Researcher: The target is a bacterial RidA family protein: MLKKEFLNPHPMGFTNTVVCSNNGTKTIFVSGQVGYADGRVGESFEEQAQMAYANLVRELESAGASVNDVVKLNTYVVDLDRDKSKANRQAKDRYFSQNDQPASTMIGVSALVMKELLIEVEATAMMND

The starting design is a 63-residue minibinder: MLTPTEQDVIKQARIVAEKLEELQKAGEDYDRAEILYYFAVLQLQRAINIMKRDNAARRRAGL

The predicted pose of the binder on its target:
């Protein structure tokens, strides 16, 4: 039987992590993580990239998963260029340095939900129960 | 002594309180303050879930 768990639902109309369980398999959808932590937005793209991936790792942990369970990444970068692509890769590789890299999409966007935000990373993970 | 995950919950709860005060005082900056408050609430919720998992694991290990 398909089971859905909505972790940390928010009254503004979304859920940060949704876990779908079926036949001994979990699929985990993590809302986009941004360069915010501990009350502040990172001051540079590099810092925000580090924060976004750290937030993603902790969100997966809250659902009982790890980066090894991630099968798809979607990365959204304000005014994407080569330097930002390299900085994103450095931040990602701190956590995703294993043999099995996820499927990945990275695109440039004009803006995120707040003017100061420069990067957003969403993930889909799959694991056994 | 508090565990690291318990310490993080307290830290995030204090940040939520700070962002709520900023939101209540925000005039023209209300939309930005609301987003920051919302981010803080989400990180508190995440810290609580991690702490609960950590406490359950410690109980199973007899700690």
């Amino acid at each position: 039987m398909l089971k859905k768990e909505f972790l940390n639902p928010h009254p503004m109309g979304f859920t940060n992590t949704v876990v779908c369980s079926n036949n001994g398999t979990k699929t985990i959808f993590v809302s986009g993580q941004v360069g915010y932590a501990d009350g502040r937005v990172g001051e540079s793209f590099e810092e925000q990239a580090q924060m976004a991936y750290a937030n993603l790792v902790r969100e997966l942990e809250s659902a009982g998963a790890s980066v090894n369970d991630v099968v798809k990444l979607n990365t959204y970068v304000v005014d994407l260029d080569r330097d930002k692509s390299k900085a994103n890769r450095q931040a990602k590789d701190r956590y995703f340095s294993q043999n099995d890299q996820p499927a990945s999409t990275m695109i440039g966007v004009s803006a995120l939900v707040m003017k100061e935000l420069l990067i957003e990373v969403e993930a889909t993970a799959m694991m056994n129960d | 002594m508090l565990t690291p995950t318990e310490q993080d919950v307290i830290k995030q709860a204090r940040i939520v309180a700070e962002k709520l005060e900023e939101l209540q005082k925000a005039g023209e900056d209300y939309d930005r303050a609301e987003i920051l408050y919302y981010f803080a609430v989400l990180q508190l919720q995440r810290a609580i879930n991690i702490m609960k998992r950590d406490n359950a694991a410690r109980r199973r290990a007899g700690l």

How does it sit?

Modeller: Binder helix 2 supplies most of the interface. Its Ile35, Leu36 and Phe39 cover a hydrophobic patch formed by target Val34, Tyr36, Val113, Met114 and Leu117. Further along, binder Gln43, Arg46 and Ile50 meet the helical target stretch from Asn55 to Ser62, while binder helix 1 reaches the target's Asp38 loop. All structures and binding effects here are predictions, not measurements.

Researcher: Would dropping Y38M+R46T from the panel mean missing a better binder?

Modeller: Yes, it is predicted to bind better and becomes the incumbent, the design to build on. Met38 adds contact with target Phe14. Thr46 gives up bonds to target Asn55 and trades a salt bridge to Glu59 for a hydrogen bond, but removes a positive charge beside Arg58. Either substitution could be helping.

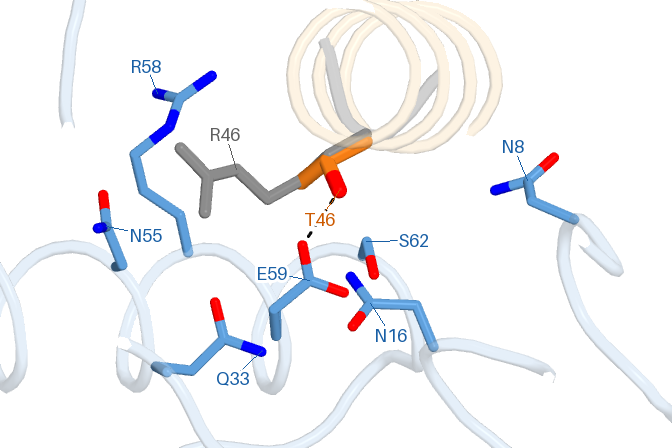
R46T near target Asn55, Arg58 and Glu59, with the old side chain gray, the new orange and target residues blue. These views use one predicted model apiece and draw its polar contacts as dashes; the text follows the consensus of the predictions, so the two can differ.

Researcher: Does K11H+T46I bind less well than the incumbent?

Modeller: Yes, less well in the predictions. His11 reduces a salt bridge with target Asp38 to a hydrogen bond, and Ile46 lacks the hydroxyl that bonds to target Glu59.

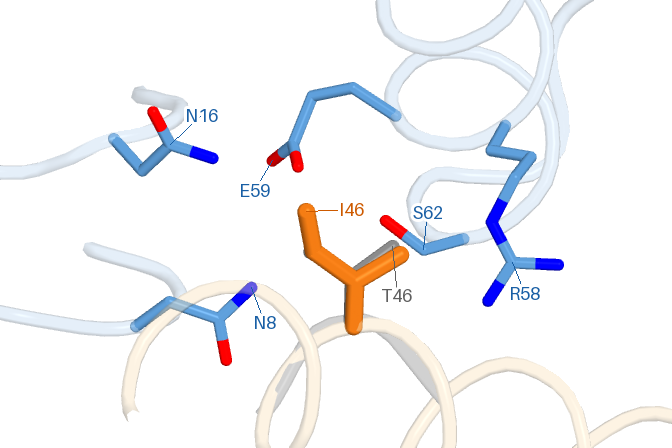
T46I beside target Arg58 and Glu59.

Researcher: Does M38F+T46G leave binding intact?

Modeller: No, it severely impairs modelled binding. Phe38 loses target Phe14, and Gly46 hardly reaches the target. Binder Gln43 also loses its hold on target Tyr36 and Asn55, perhaps because glycine loosens the helix.

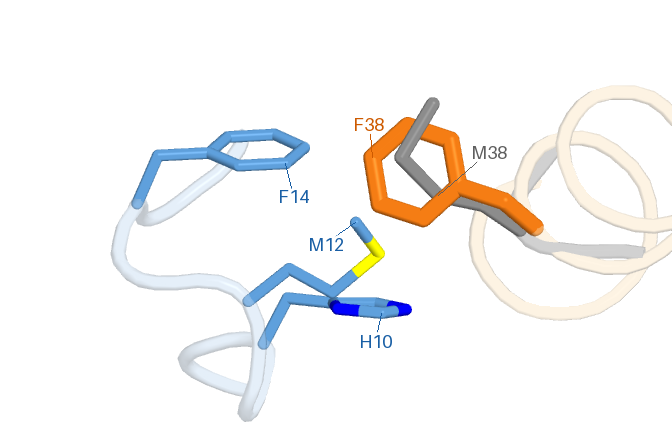
M38F with target His10, Met12 and Phe14.

Researcher: Could K19S+L36K+I50R boost affinity?

Modeller: No, predicted binding falls steeply, with no reliable placement of the binder. Charges replace hydrophobic residues that rest on target Tyr36 and Met114, and around Arg58, which may explain it. Lys19's bond to target Gly39 is also at risk.

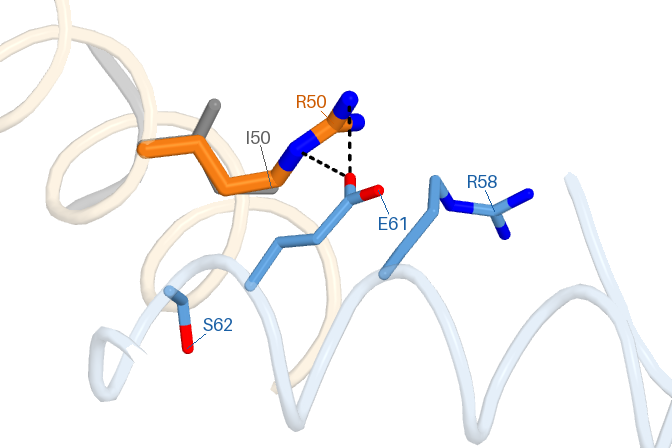
I50R near target Arg58, Glu61 and Ser62.

Researcher: I'm tempted to drop F39Y+I50T+R53Q. Would I miss a better binder?

Modeller: No, drop it; computed binding declines sharply. Tyr39 keeps the same neighbours, but Thr50 loses target Arg58 and Glu61, Gln53 loses target Gly64, and binder Asp8 loses its salt bridge. Thinner packing around the target helix may contribute.

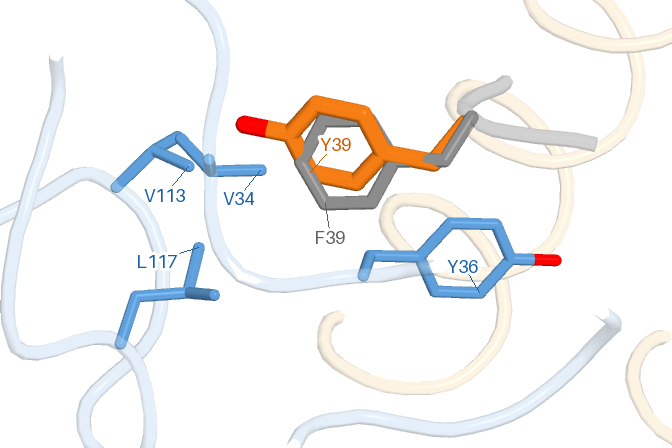
F39Y among target Val34, Tyr36 and Leu117.

Researcher: Is I15T+I35K+I50V weaker than the incumbent?

Modeller: Yes, it is expected to be far weaker, and its bound arrangement is uncertain. Three packing isoleucines change at once. Lysine seems especially ill-suited to the hydrophobic target Val113 and Met114.

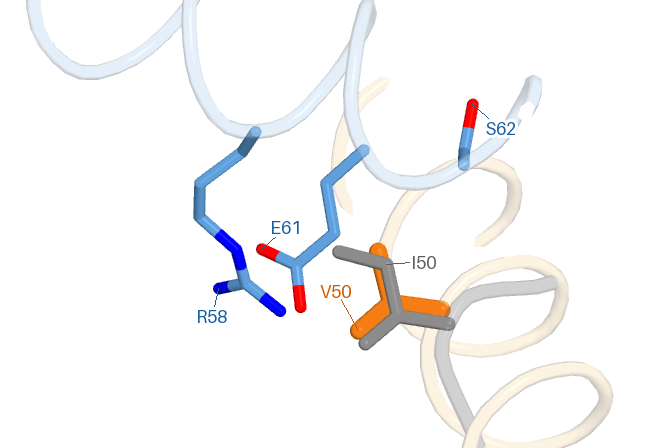
I50V near target Arg58, Glu61 and Ser62.

Researcher: Does K19N+Q43R preserve binding?

Modeller: No, predicted binding suffers. Asn19 loses target Gly39. Arg43 gains bonds to target Gln33 and Glu59, but approaches the like-charged Arg58 and forfeits hydrogen bonds to Asn55 and the Tyr36 and Asp38 backbones.

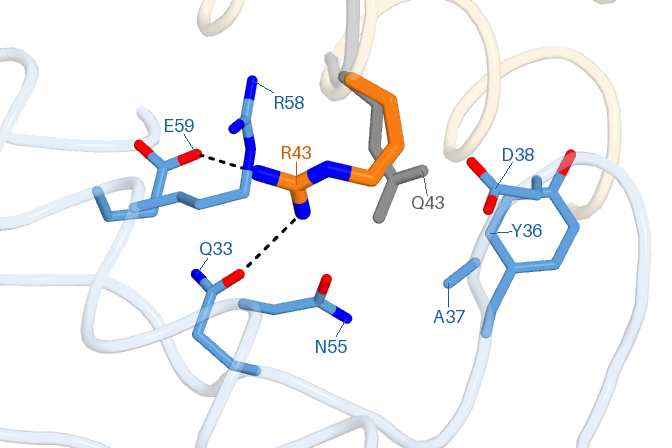
Q43R among target Gln33, Tyr36, Arg58 and Glu59.

Researcher: Could D8E+I35Y+F39M strengthen binding?

Modeller: No, it is expected to reduce it. Glu8 loses the salt bridge to target Arg58 and sits near negative Asp38. Tyr35 gains target Leu117, but Met39 loses both that residue and Val34, suggesting that a flexible chain fills this patch less well than a ring.

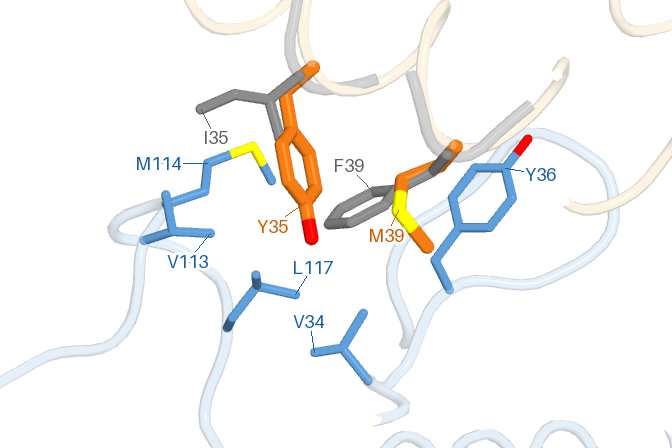
I35Y and F39M with target Val34, Tyr36, Met114 and Leu117.

Researcher: Would skipping D8A+T46N cost me a better binder?

Modeller: No, modelled binding is much poorer. Ala8 cannot form the salt bridge to target Arg58. Asn46 keeps a hydrogen bond to target Glu59 and adds one to the Arg58 backbone, so its contacts don't explain the decline.

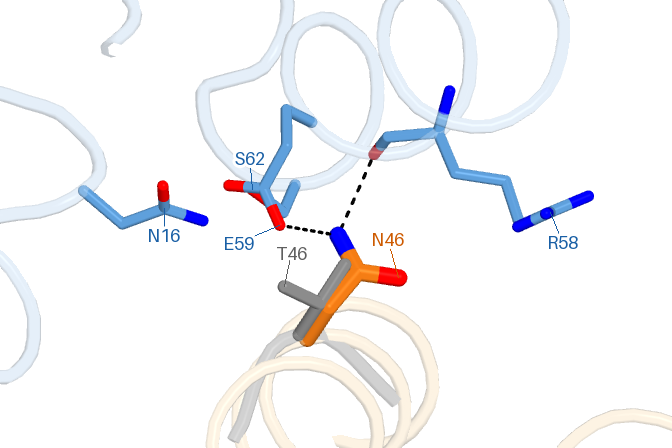
T46N beside target Arg58 and Glu59.

Researcher: Does the reversion T46R bind less well than the incumbent?

Modeller: Yes, by prediction. Arginine regains its bonds to target Asn55 and its salt bridge to Glu59, but sits beside Arg58 again, while binder Gln43 loses its bond to target Asp38. These costs apparently outweigh the gains. This single substitution shows that threonine is preferred to arginine here.

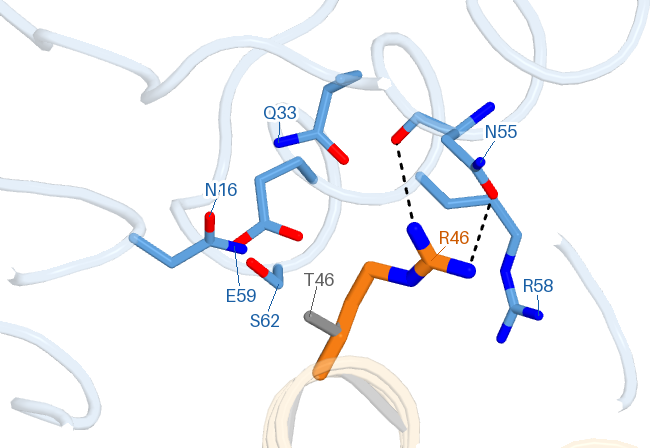
T46R near target Asn55, Arg58 and Glu59.

Researcher: Does M1G+L42G+N49T leave binding intact?

Modeller: Yes, and computed binding improves, making this mutant the incumbent. Position 1 has no steady contact either way. Gly42 gives up leucine's packing against target His10, Phe14 and Asn16, while binder Met38 and Val41 reach target Pro11, and Phe39 reaches target Met12. Removing bulk may let the helix resettle. Thr49 also turns glancing contacts into a hydrogen bond with target Asn8 and packing against Ser62, so the credit can't be assigned.

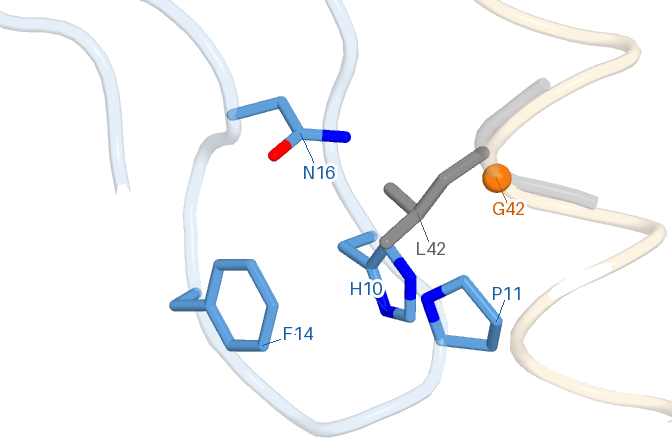
L42G with target His10, Pro11, Phe14 and Asn16.

Researcher: Could F39R raise affinity?

Modeller: No, predicted affinity drops greatly, and no dependable pose emerges. Phe39 nestles among target Met12, Val34, Tyr36 and Leu117, where burying a charge is probably costly.

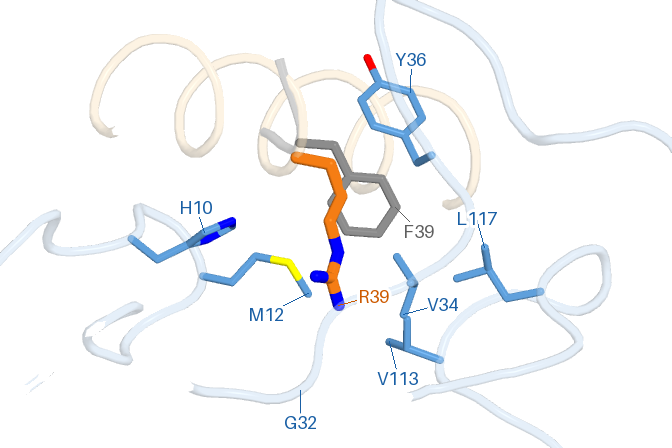
F39R among target Met12, Val34, Tyr36 and Leu117.

Researcher: I'm tempted to drop Q12R. Would I miss a better binder?

Modeller: Yes, keep it; it is predicted to bind better and becomes the incumbent. The contacts don't readily explain why: Arg12 loses a hydrogen bond to target Asp38 and approaches positive Arg58. Binder Leu36 gains a backbone hydrogen bond to target Tyr36, so a small shift may compensate.

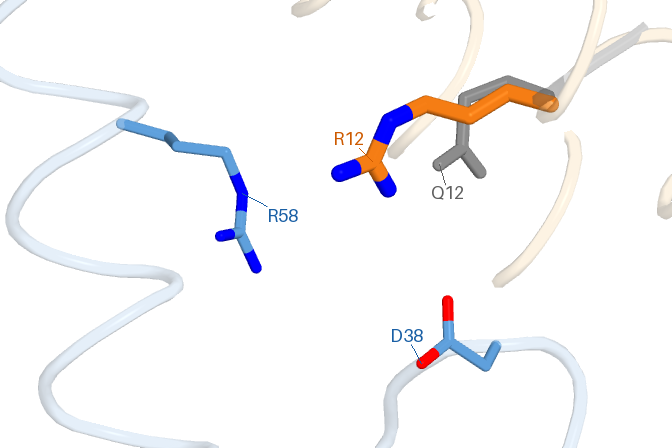
Q12R with target Asp38 and Arg58.

Researcher: Does V41Y+Q43Y+R53N bind less well than the incumbent?

Modeller: Yes, far less well as modelled. Tyr41 stays against target Pro11, and Asn53 bonds to the target Ser62 backbone. Tyr43 gains a bond to target Gln33 but loses the one to the Tyr36 backbone, and binder Gln45 loses target Pro9. These exchanges don't clearly explain so large a decline.

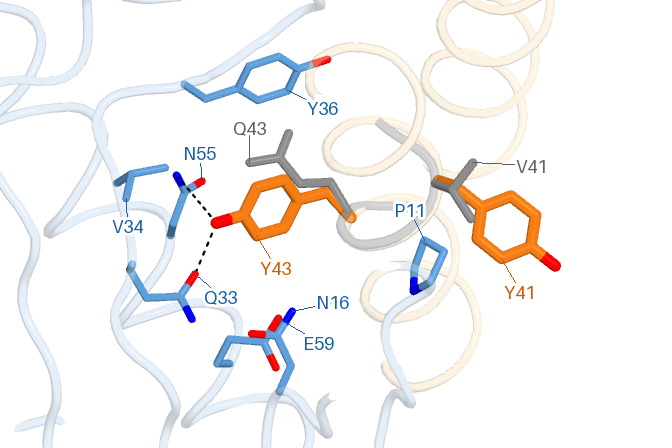
Q43Y and V41Y with target Pro11, Gln33, Tyr36 and Asn55.

Researcher: Does binding hold up with K19I+I35T+F39V?

Modeller: No, it is predicted to weaken greatly, with no trustworthy pose. Isoleucine cannot reproduce lysine's hydrogen bond to target Gly39, and the smaller Thr35 and Val39 probably underfill the hydrophobic patch.

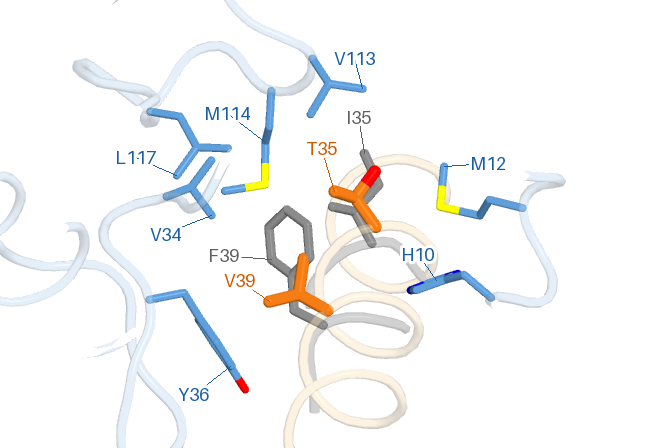
F39V and I35T with target Val34, Tyr36, Met114 and Leu117.

Researcher: Could M38G+F39R tighten binding?

Modeller: No, computed binding is far weaker. Gly38 gives up packing on target Pro11 and Met12, Arg39 loses target Met12 and Leu117, and binder Lys11 and Ile15 lose their contacts with target Asp38. New hydrogen bonds to target His10 and Gly32 apparently cannot compensate.

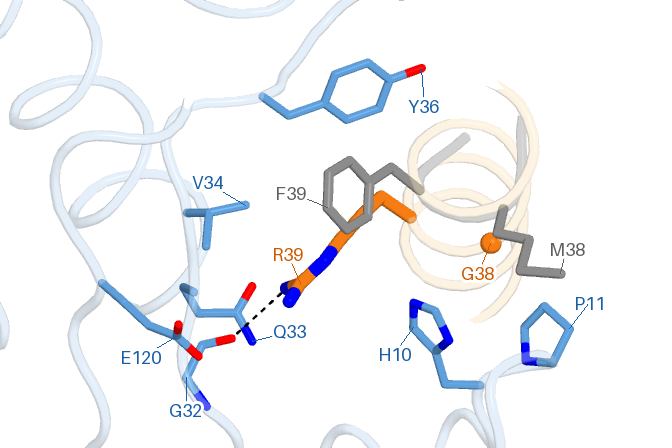
F39R and M38G with target His10, Gly32, Val34 and Tyr36.

Researcher: Would leaving out K19S+A40T+Q43H mean missing an improvement?

Modeller: No, predicted binding declines. Thr40 gains a hydrogen bond to target Tyr36, but Ser19 no longer reaches target Gly39, and His43 loses the bonds to target Asn55 and the Tyr36 backbone.

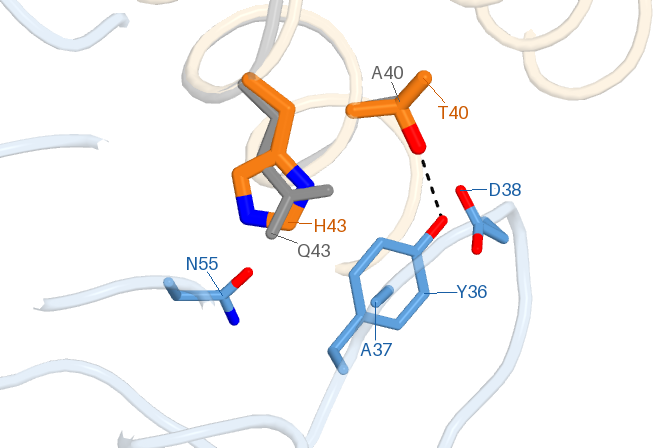
Q43H and A40T near target Tyr36 and Asn55.

Researcher: Is I35H+L36K+I50A a weaker binder than the incumbent?

Modeller: Yes, much weaker in the predictions, and it can't be placed with confidence. His35 and Lys36 replace hydrophobic partners of target Met114, while Ala50 is probably too short to pack along the target helix.

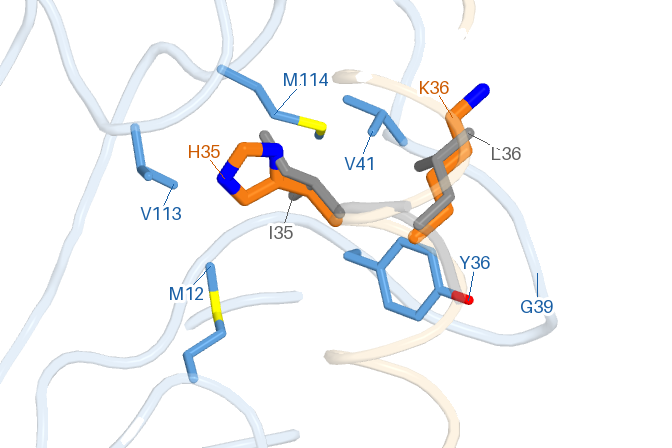
L36K and I35H with target Tyr36, Val113 and Met114.

Researcher: Which design comes out best overall?

Modeller: The mutant carrying M1G+Q12R+Y38M+L42G+R46T+N49T, with a confidently modelled interface and far better predicted binding than the start: GLTPTEQDVIKRARIVAEKLEELQKAGEDYDRAEILYMFAVGQLQTAITIMKRDNAARRRAGL

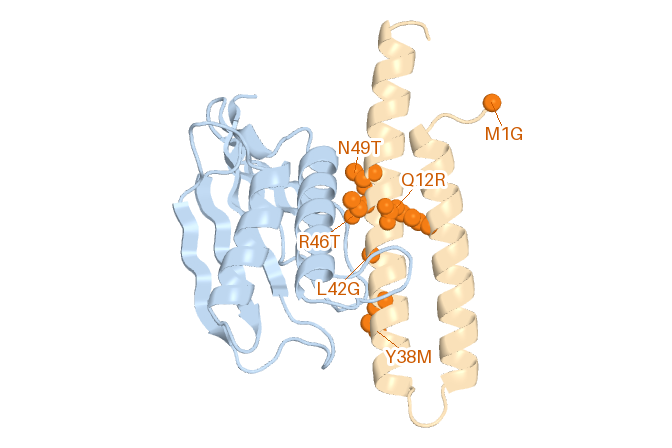
The final complex, with the target pale blue, the binder pale orange and side chains that differ from the start as orange spheres.

Researcher: What does this target want from a binder?

Modeller: The predictions favor a hydrophobic centre: binder Phe39 among target Met12, Val34, Tyr36 and Leu117, with binder Ile35 and Leu36 against target Met114. Binder Ile50 adds packing along the target helix. Beside the target's Asn8 to Met12 loop, they favor binder Met38 with the combination of tiny Gly42 and hydrogen-bonding Thr49.

Around that centre, they favor polar side chains of suitable reach: Gln43 for target Tyr36 and Asn55, Thr46 for target Glu59, and Lys11 and Lys19 for target Asp38 and Gly39. Arginine is favored at binder position 12 but not at 46, although both lie near target Arg58, so charge alone is a poor guide.

The clearest thing to avoid is arginine at position 39. Mutants that put charges or smaller residues at 35, 36 or 50, or replace Lys19 or Gln43, are also disfavored, though that evidence comes only from combined substitutions.